# Side-chain substitutions in a minibinder directed at a DUF3047 protein

The target was a bacterial protein containing a DUF3047 domain, and the sequence used may represent only one domain of it. The binding site combined several strands with a proline-rich loop carrying both hydrophobic and acidic side chains.

Target sequence: MKACLWGLVGGLLSTLCYAQSHVELPFRVGNELGEALTLVVGVDERATERIDTLLGEQELPPMHPPRDVFHAVLRFYDSADGEWKWTYRDFRPLRQTDTFSIEYRLLVQRGSGRNIVLRWSYPLPEAIDSAVLSDRVTGSLVRIRFDGAQEGTVTNEFLEEFALRVWYRFPVTVWDAHKEPGLGAVGERAVWLYDLLGRLCWYGNHFPPAGGIPEIASGLYIGVEQHQGRWRRFLWWKP

Starting minibinder, 74 residues: MSRWVRLKNENGEEVLIWMNAIMKFFVQVLEKPKDGTLTPYAWYLETLEELEKKYNELIEEYKSKGFKIIKRVD

Computed backbone of the complex, before any changes:
């Protein structure tokens, strides 16, 4: 973060620190006959563990079209409704750590084909470190990493359900030569103020008071707040 | 109950229209251009009557665009 924070301040303002609120990983699922669908997995700060229509998610009935028709879907458990739901786009909430992984469930009906063909763009989005598709029987009958080959094939005709695990990484956005920003327990708050040179100027367990902080110089600061395991960045002006 | 129809036009584009009334009143169109990547459109309806009407309207819509029925299961 130290060099990253200075680079962010030098060329970028806190608006770019907000730019990682939505990440999409589109991929194509098809058969060897060329029939395919594009699915999207990802994370979004507005996402819930439910169907989010504002994110383009649409609930499908939990059934495929006729057997000879190619079809592919993402399946997730909606804990609020107590139901498994099918969708073409599955966005999960951002986790409260700078690295985490999420497992998505893929269901495929081959239609008239025998093989499943996966395709993806490479490199992956910056916030995604890796993505790996595996079977749900042992985890080792199929293992397809979304790498520079940009294509993978499942030839085992009996496998219809897969796990796609995606590892996310968000840049560390805090400079601290003397302490790291903590991932506090739920309900705790930590706030850091850095000057434009990246030096830590103030630390508190509350948001800076409206009247200012007498111990620091007047000017513009880059703020970082951790609250209930969530991180946000802000600009703060001391009069 | 499950019904479906496949249509194809002279450019080799295909469409599947299928409906299902077993769990919910649902109709979906899967458009298949020559490159094979399907584009889905879906509707939920409140009654079987509305579902059957929408299903038939979609069939007629694609026929008016030059698609001809190549297989049908009613």
């Amino acid at each position: 973060m130290k060099a990253c924070l200075w680079g962010l301040v030098g060329g970028l303002l806190s608006t770019l620190c907000y730019a990682q609120s939505h990440v999409e990983l589109p991929f194509r699922v098809g058969n060897e006959l060329g029939e395919a669908l594009t699915l999207v997995v990802g994370v979004d700060e507005r996402a819930t563990e439910r169907i989010d229509t504002l994110l383009g998610e649409q609930e499908l009935p939990p059934m495929h079209p006729p057997r000879d028709v190619f079809h592919a879907v993402l399946r997730f458990y909606d804990s609020a409704d107590g139901e498994w739901k099918w969708t073409y786009r599955d966005f999960r909430p951002l986790r409260q750590t700078d690295t985490f992984s999420i497992e998505y469930r893929l269901l495929v009906q081959r239609g008239s084909g025998r093989n499943i063909v996966l395709r993806w763009s490479y490199p992956l989005p910056e916030a995604i470190d890796s993505a790996v598709l595996s079977d749900r029987v042992t985890g080792s009958l199929v293992r397809i990493r979304f790498d520079g080959a940009q294509e993978g094939t499942v030839t085992n005709e009996f496998l219809e359900e897969f796990a796609l695990r995606v590892w996310y990484r968000f840049p560390v956005t805090v400079w601290d030569a003397h302490k790291e920003p903590g991932l506090g327990a739920v309900g705790e708050r930590a706030v850091w103020l850095y000057d434009l040179l990246g030096r830590l100027c103030w630390y508190g367990n509350h948001f800076p008071p409206a009247g200012g902080i007498p111990e620091i110089a007047s000017g513009l600061y880059i703020g970082v707040e951790q609250h209930q395991g969530r991180w946000r960045r802000f600009l703060w002006w001391k009069p | 109950m499950s019904r479906w129809v496949r249509l194809k036009n002279e450019n080799g584009e295909e469409v599947l229209i299928w409906m299902n009334a077993i769990m919910k009143f649902f109709v979906q169109v899967l458009e298949k251009p020559k490159d094979g990547t399907l584009t889905p459109y879906a509707w939920y309806l409140e009654t079987l009557e509305e579902l059957e009407k929408k299903y038939n309207e979609l069939i007629e819509e694609y026929k008016s665009k030059g698609f001809k029925i190549i297989k049908r299961v009613d």

All structures were modelled, and every effect on binding reported here derives from a computed interface score rather than from experiment.

In the starting model, the binder's four strands and their loops addressed two regions of the target: the loop from Q58 to F70, and the strand residues R28 and G34 to L37, with Y88 also engaged. In each round, a script made substitutions in the best design so far, termed the incumbent, and the variant was compared with it.

## Round 1

The substitutions N20->Y in strand 2 and F26->V and Q28->M in strand 3 left predicted affinity essentially unchanged. Binder Y20 extended its packing from target M63 to P61 and P62, while V26 still lay against P61. M28 exchanged a hydrogen bond to target Y88 for nonpolar contact with L60, P61 and Y88, and binder M23 lost P62. Gains and losses may have cancelled, and the starting design remained the incumbent.

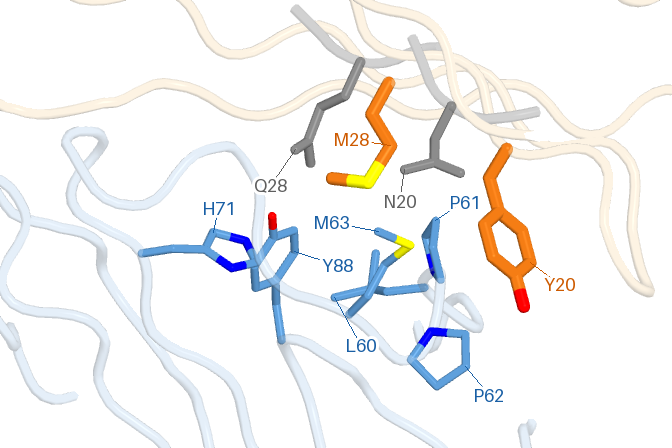
Binder Q28->M and N20->Y near target L60, P61, P62, M63 and Y88, with old side chains in gray, new ones in orange and target residues in blue. Dashes in these pictures mark polar contacts in a single prediction; the text counts only contacts that most of the models share.

## Round 2

A variant combining W18->M in strand 2 with the loop substitutions G36->S and L38->Y underperformed in silico. Binder W18 had covered target M63, H64 and P65, whereas methionine reached only P65. S36 merely grazed target G34, forfeiting the glycine's backbone hydrogen bond to A36. Y38 kept the leucine's contacts and added a hydrogen bond to target E35. The reduced loop coverage and lost backbone pairing were both plausible causes, but could not be separated.

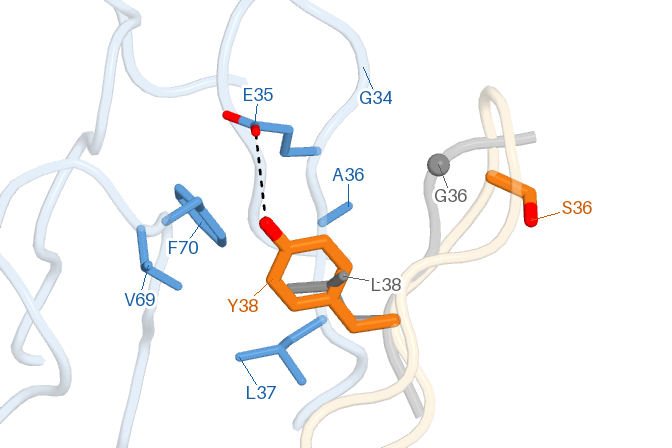
Binder L38->Y and G36->S beside target G34, E35, A36, L37 and F70.

## Round 3

Introducing R6->K in strand 1, together with F26->N and Q28->N, decreased predicted affinity. No reliable pose emerged, so the new contacts were unknown. The original residues had supplied a salt bridge to target D68, packing on P61 and a hydrogen bond to Y88, respectively. Shorter side chains may have failed to reach these partners, and asparagine offers proline little nonpolar surface.

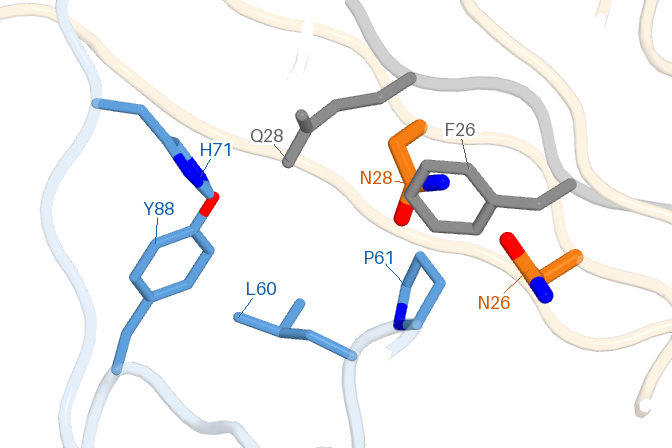
Binder Q28->N and F26->N with target L60, P61, H71 and Y88.

## Round 4

The loop substitution M23->D was inferior by the score. The binder's methionine had rested on target P62, while aspartate made no persistent contact. Losing this hydrophobic contact may have been costly in the starting design, since a short, charged side chain is a poor partner for a proline ring.

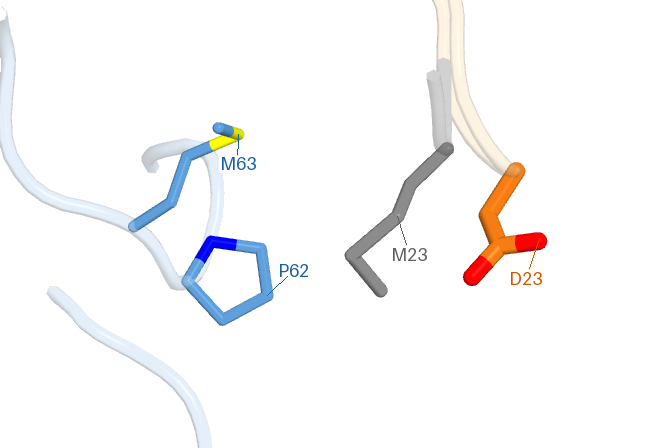
Binder M23->D next to target P62 and M63.

## Round 5

With W18->M and the loop substitution T37->Y, predicted affinity decreased sharply. The complex could not be modelled with confidence. The pair removed both the indole that covered target M63 to P65 and the threonine that hydrogen-bonded to target R28. Disturbing both regions at once may have left too little to hold the binder in place.

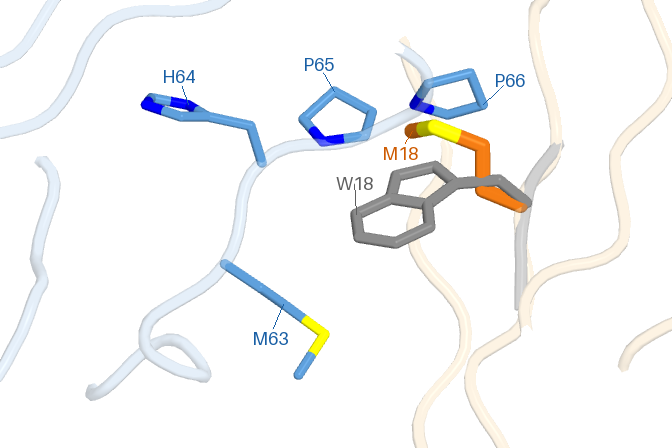
Binder W18->M near target M63, H64, P65 and P66, with the variant superimposed on the earlier design's pose.

## Round 6

The N20->L variant outperformed the incumbent in silico and replaced it. Asparagine had touched only target M63, whereas leucine packed against both P61 and M63. A compact hydrophobic side chain probably suited this nonpolar surface better than an amide. The improvement came even though binder M23 lost its contact with target P62.

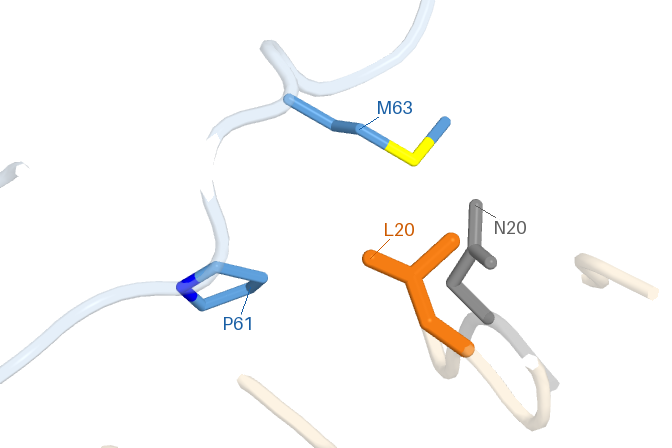
Binder N20->L against target P61 and M63.

## Round 7

Predicted affinity increased when S2->V in strand 1 was paired with A42->T in strand 4, and both were carried forward. Binder V2 packed on target M63, where serine had made no stable contact. A42 had only brushed target Q58, but T42 formed a backbone hydrogen bond with it and packed on L60.

Elsewhere, binder W18 added target P61 to its contacts and K24 gained a salt bridge to E83, although Y44 lost its hydrogen bond to the E59 backbone. Both new residues are β-branched and suit strands, but neither could be credited alone.

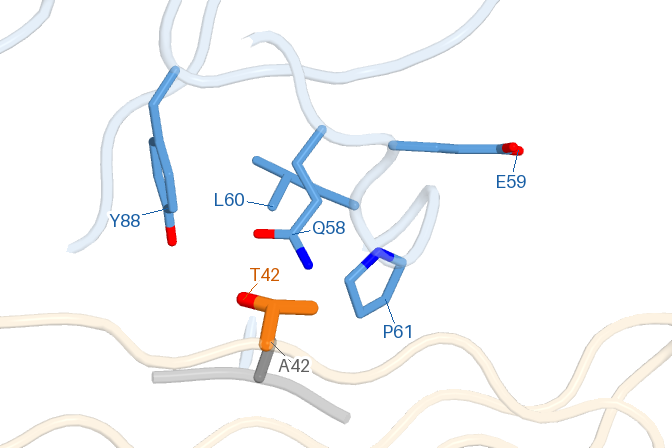
Binder A42->T among target Q58, E59, L60, P61 and Y88.

## Round 8

Two strand 4 substitutions, P40->D and Y44->W, produced a design inferior by the score. The binder adopted a different pose. D40 lost the proline's packing on target L37 and Y88, while W44 lay on P66 and V69, having left the tyrosine's partner, E59. Placing a carboxylate at a hydrophobic contact may have destabilized the original arrangement, as may the larger ring.

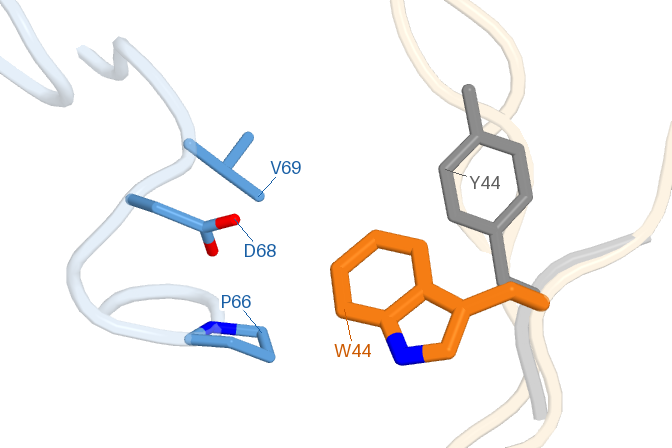
Binder Y44->W near target P66, D68 and V69, with the old binder superimposed on the new pose.

## Round 9

The loop substitution D35->E, combined with Y44->R, underperformed by a wide margin in silico. Binder D35 had lightly touched target R28 and G34, and the glutamate held no lasting contact. In an altered pose, R44 formed a salt bridge with target D68 instead of packing on E59. That ion pair apparently did not compensate for the loss of the original arrangement.

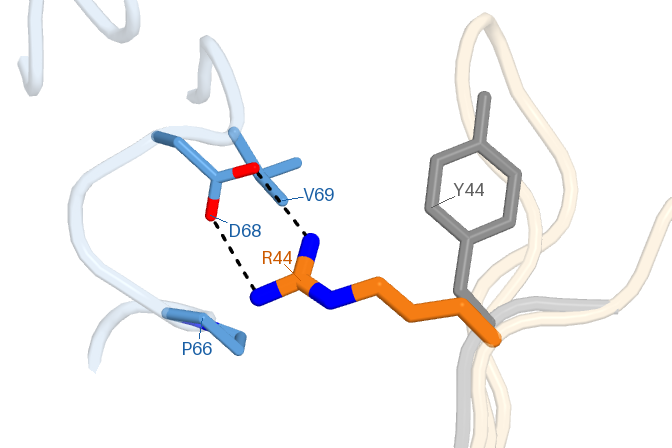
Binder Y44->R near target P66, D68 and V69, with the old binder overlaid on the new pose.

## Round 10

On its own, T37->F caused a large decrease in predicted affinity. The hydrogen bond to target R28 disappeared, phenylalanine found no stable partner, and the pose changed. Together with the tyrosine variant of round 5, this suggested that the position needed a small polar side chain and accommodated aromatic bulk poorly.

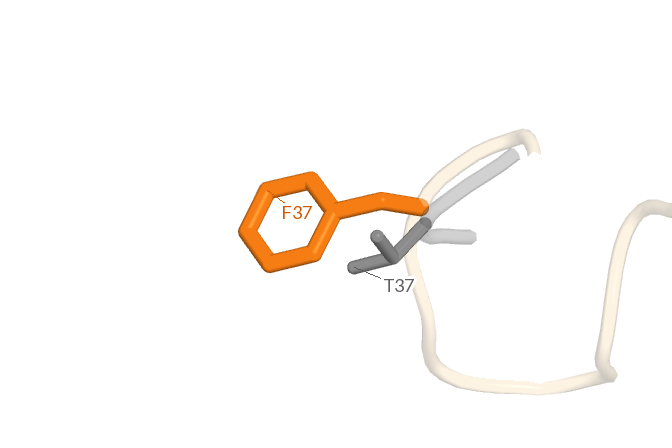
Binder T37->F, with the old binder overlaid on the new pose and no target residue near enough to be drawn.

## Round 11

L38->I was comparable to the incumbent by the score and was not adopted. Isoleucine preserved the backbone hydrogen bond to target A36 and the packing on L37 and F70, as might be expected of a similarly hydrophobic isomer. Binder F26 lost contact with target P62 without evident cost.

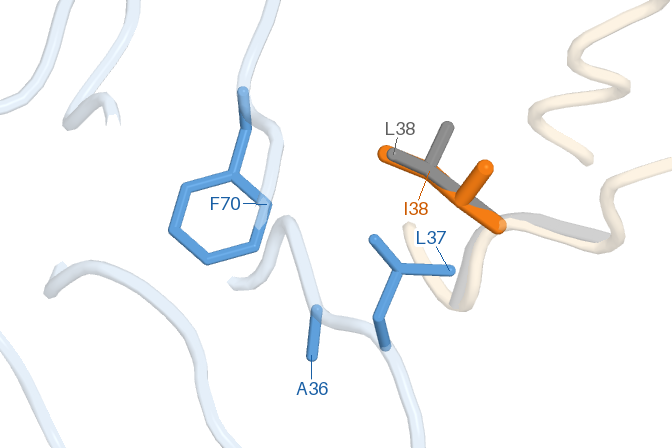
Binder L38->I against target A36, L37 and F70.

## Round 12

The single substitution Y44->K was far inferior by the score. Like arginine, lysine abandoned target E59 and paired with D68 in a different pose. This showed that a change at binder position 44 was sufficient for a large predicted loss. Since tryptophan had also accompanied a shifted pose, tyrosine's particular fit against E59 may have helped to orient the binder.

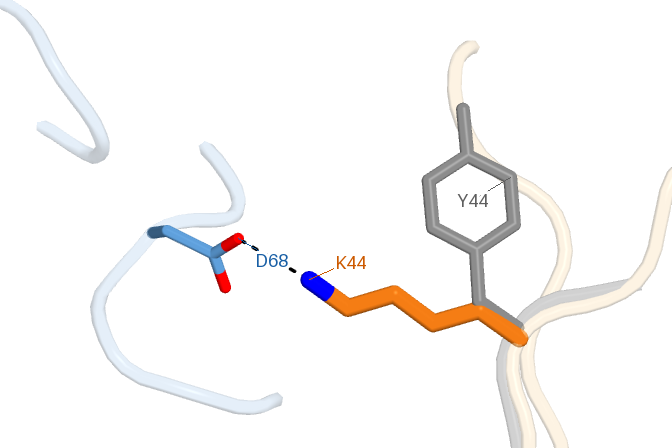
Binder Y44->K with target D68, the old binder being superimposed on the new pose.

## Round 13

Predicted affinity decreased steeply with W18->V. The binder's tryptophan had spanned target P61, M63, H64 and P65, whereas valine maintained no contact, and F26 also lost P62. Aromatic faces pack well against proline rings, and a small aliphatic residue presumably could not cover this loop. Both earlier variants carrying M18 were consistent with that reading.

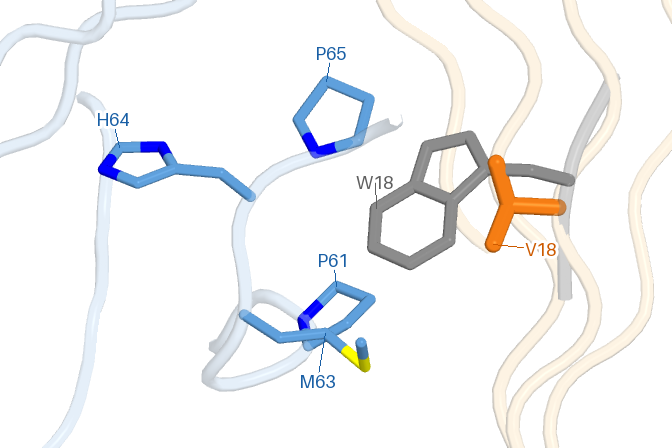
Binder W18->V facing target P61, M63, H64 and P65.

## Round 14

The double substitution R6->Y and L20->Y underperformed in silico. Binder Y6 could not reproduce the salt bridge to target D68 and had no regular partner. In a changed pose, Y20 packed on target V69, away from the P61 to M63 surface that leucine had occupied. Because Y20 had been accommodated in round 1, albeit in another background, the lost charge pair may have been the larger factor.

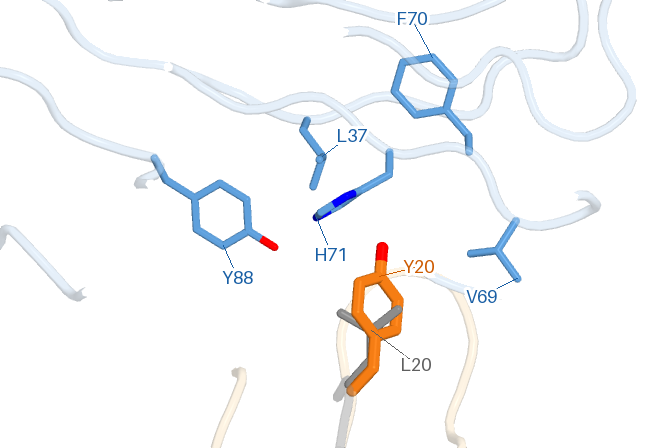
Binder L20->Y near target L37, V69, F70, H71 and Y88, with the old binder laid over the new pose.

## Round 15

A variant carrying W4->H in strand 1, M23->D in a loop and L51->A in the helix was superior by the score and became the incumbent. Binder H4 packed on target P66 as tryptophan had, and positions 23 and 51 lacked persistent target contacts both before and after. The contacts therefore did not explain the gain. M23->D had been unfavorable in round 4, but the methionine had since lost target P62, so there was perhaps less to sacrifice.

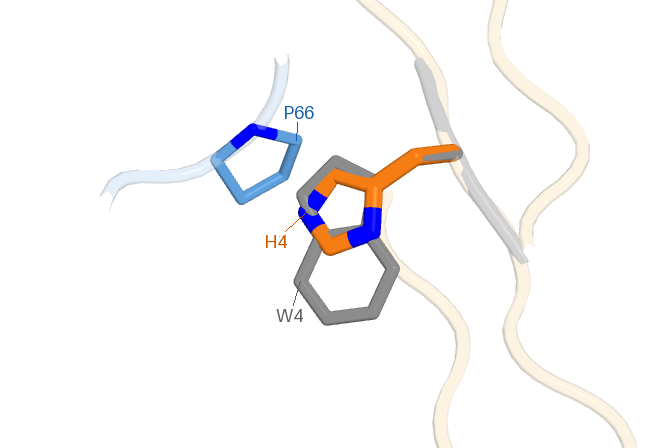
Binder W4->H beside target P66.

## Round 16

Repeating L38->I in the new incumbent made no appreciable difference to predicted affinity, and leucine was retained. The backbone hydrogen bond to target A36 and the packing on L37 and F70 again persisted, indicating tolerance of either isomer.

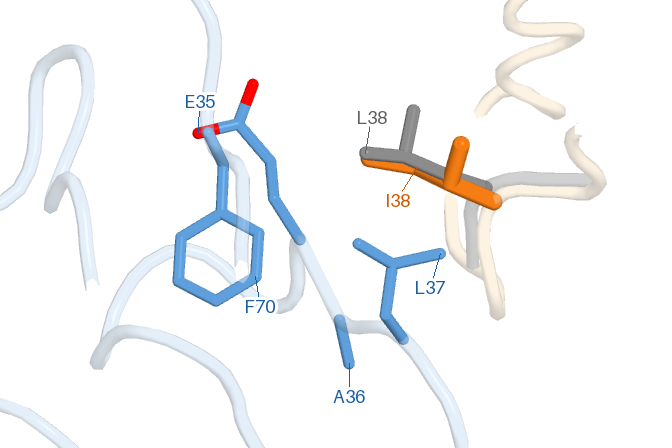
Binder L38->I with target E35, A36, L37 and F70.

## Round 17

Together, L16->H and L20->Y in strand 2 and the loop substitution K24->M strongly underperformed in silico. Binder H16 still contacted target V69, but Y20 kept only M63, and W18 and F26 shifted along the target loop. M24 only skimmed target P62 and M63, whereas lysine had formed salt bridges with E59 and E83, despite lying near the like-charged K85. Loss of these ion pairs was a likely contributor, although it was not isolated.

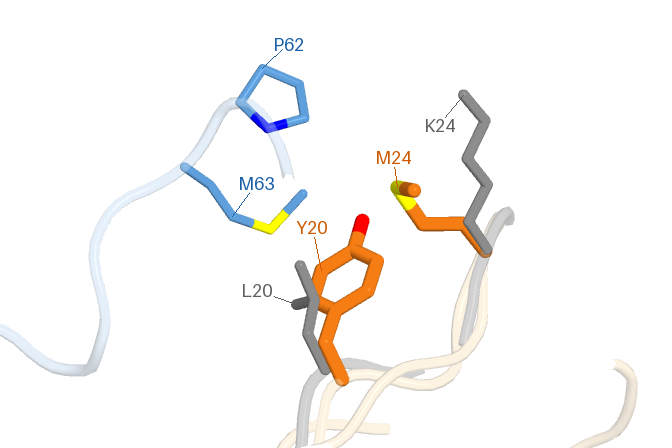
Binder K24->M and L20->Y near target P62 and M63, with the old binder overlaid on the new pose.

## The resulting design and the target's preferences

The best design was that of round 15, which carried S2->V, W4->H, N20->L, M23->D, A42->T and L51->A. It was far superior to the starting design by the score, and its interface was predicted with confidence.

Final sequence: MVRHVRLKNENGEEVLIWMLAIDKFFVQVLEKPKDGTLTPYTWYLETLEEAEKKYNELIEEYKSKGFKIIKRVD

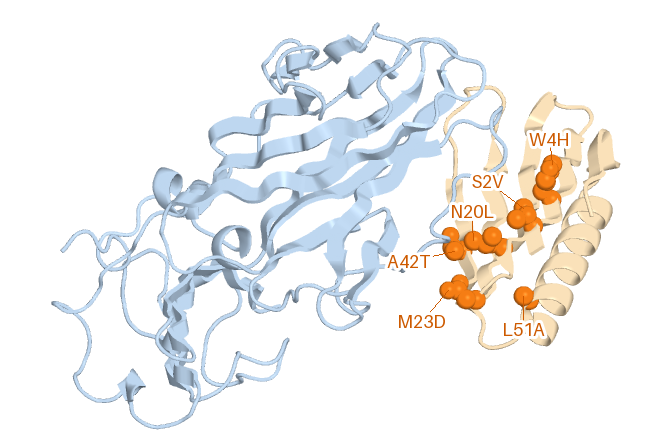
The complete final complex, with the target in pale blue, the binder in pale orange and side chains that differ from the start as orange spheres.

Along the target's proline-rich loop, the predictions favored broad hydrophobic coverage: a large aromatic residue at binder position 18 and leucine at 20, with V2, H4, L16, F26 and T42 providing further packing. Tyrosine was preferred at binder position 44, against target E59. The best model also paired binder R6 with target D68, K24 with E59 and E83, and K32 with E35. Variants replacing R6 or K24 fared worse, though always alongside other changes.

At the target's strands, the predictions favored a small hydrogen-bonding residue at binder position 37, facing R28, and leucine or isoleucine at 38, against L37 and F70. Binder G36 and L38 supplied backbone pairing with target A36, while Q28 and P40 engaged Y88. The clearest changes to avoid, according to the models, were a small side chain at binder position 18, an aromatic ring at 37 and a positive charge at 44.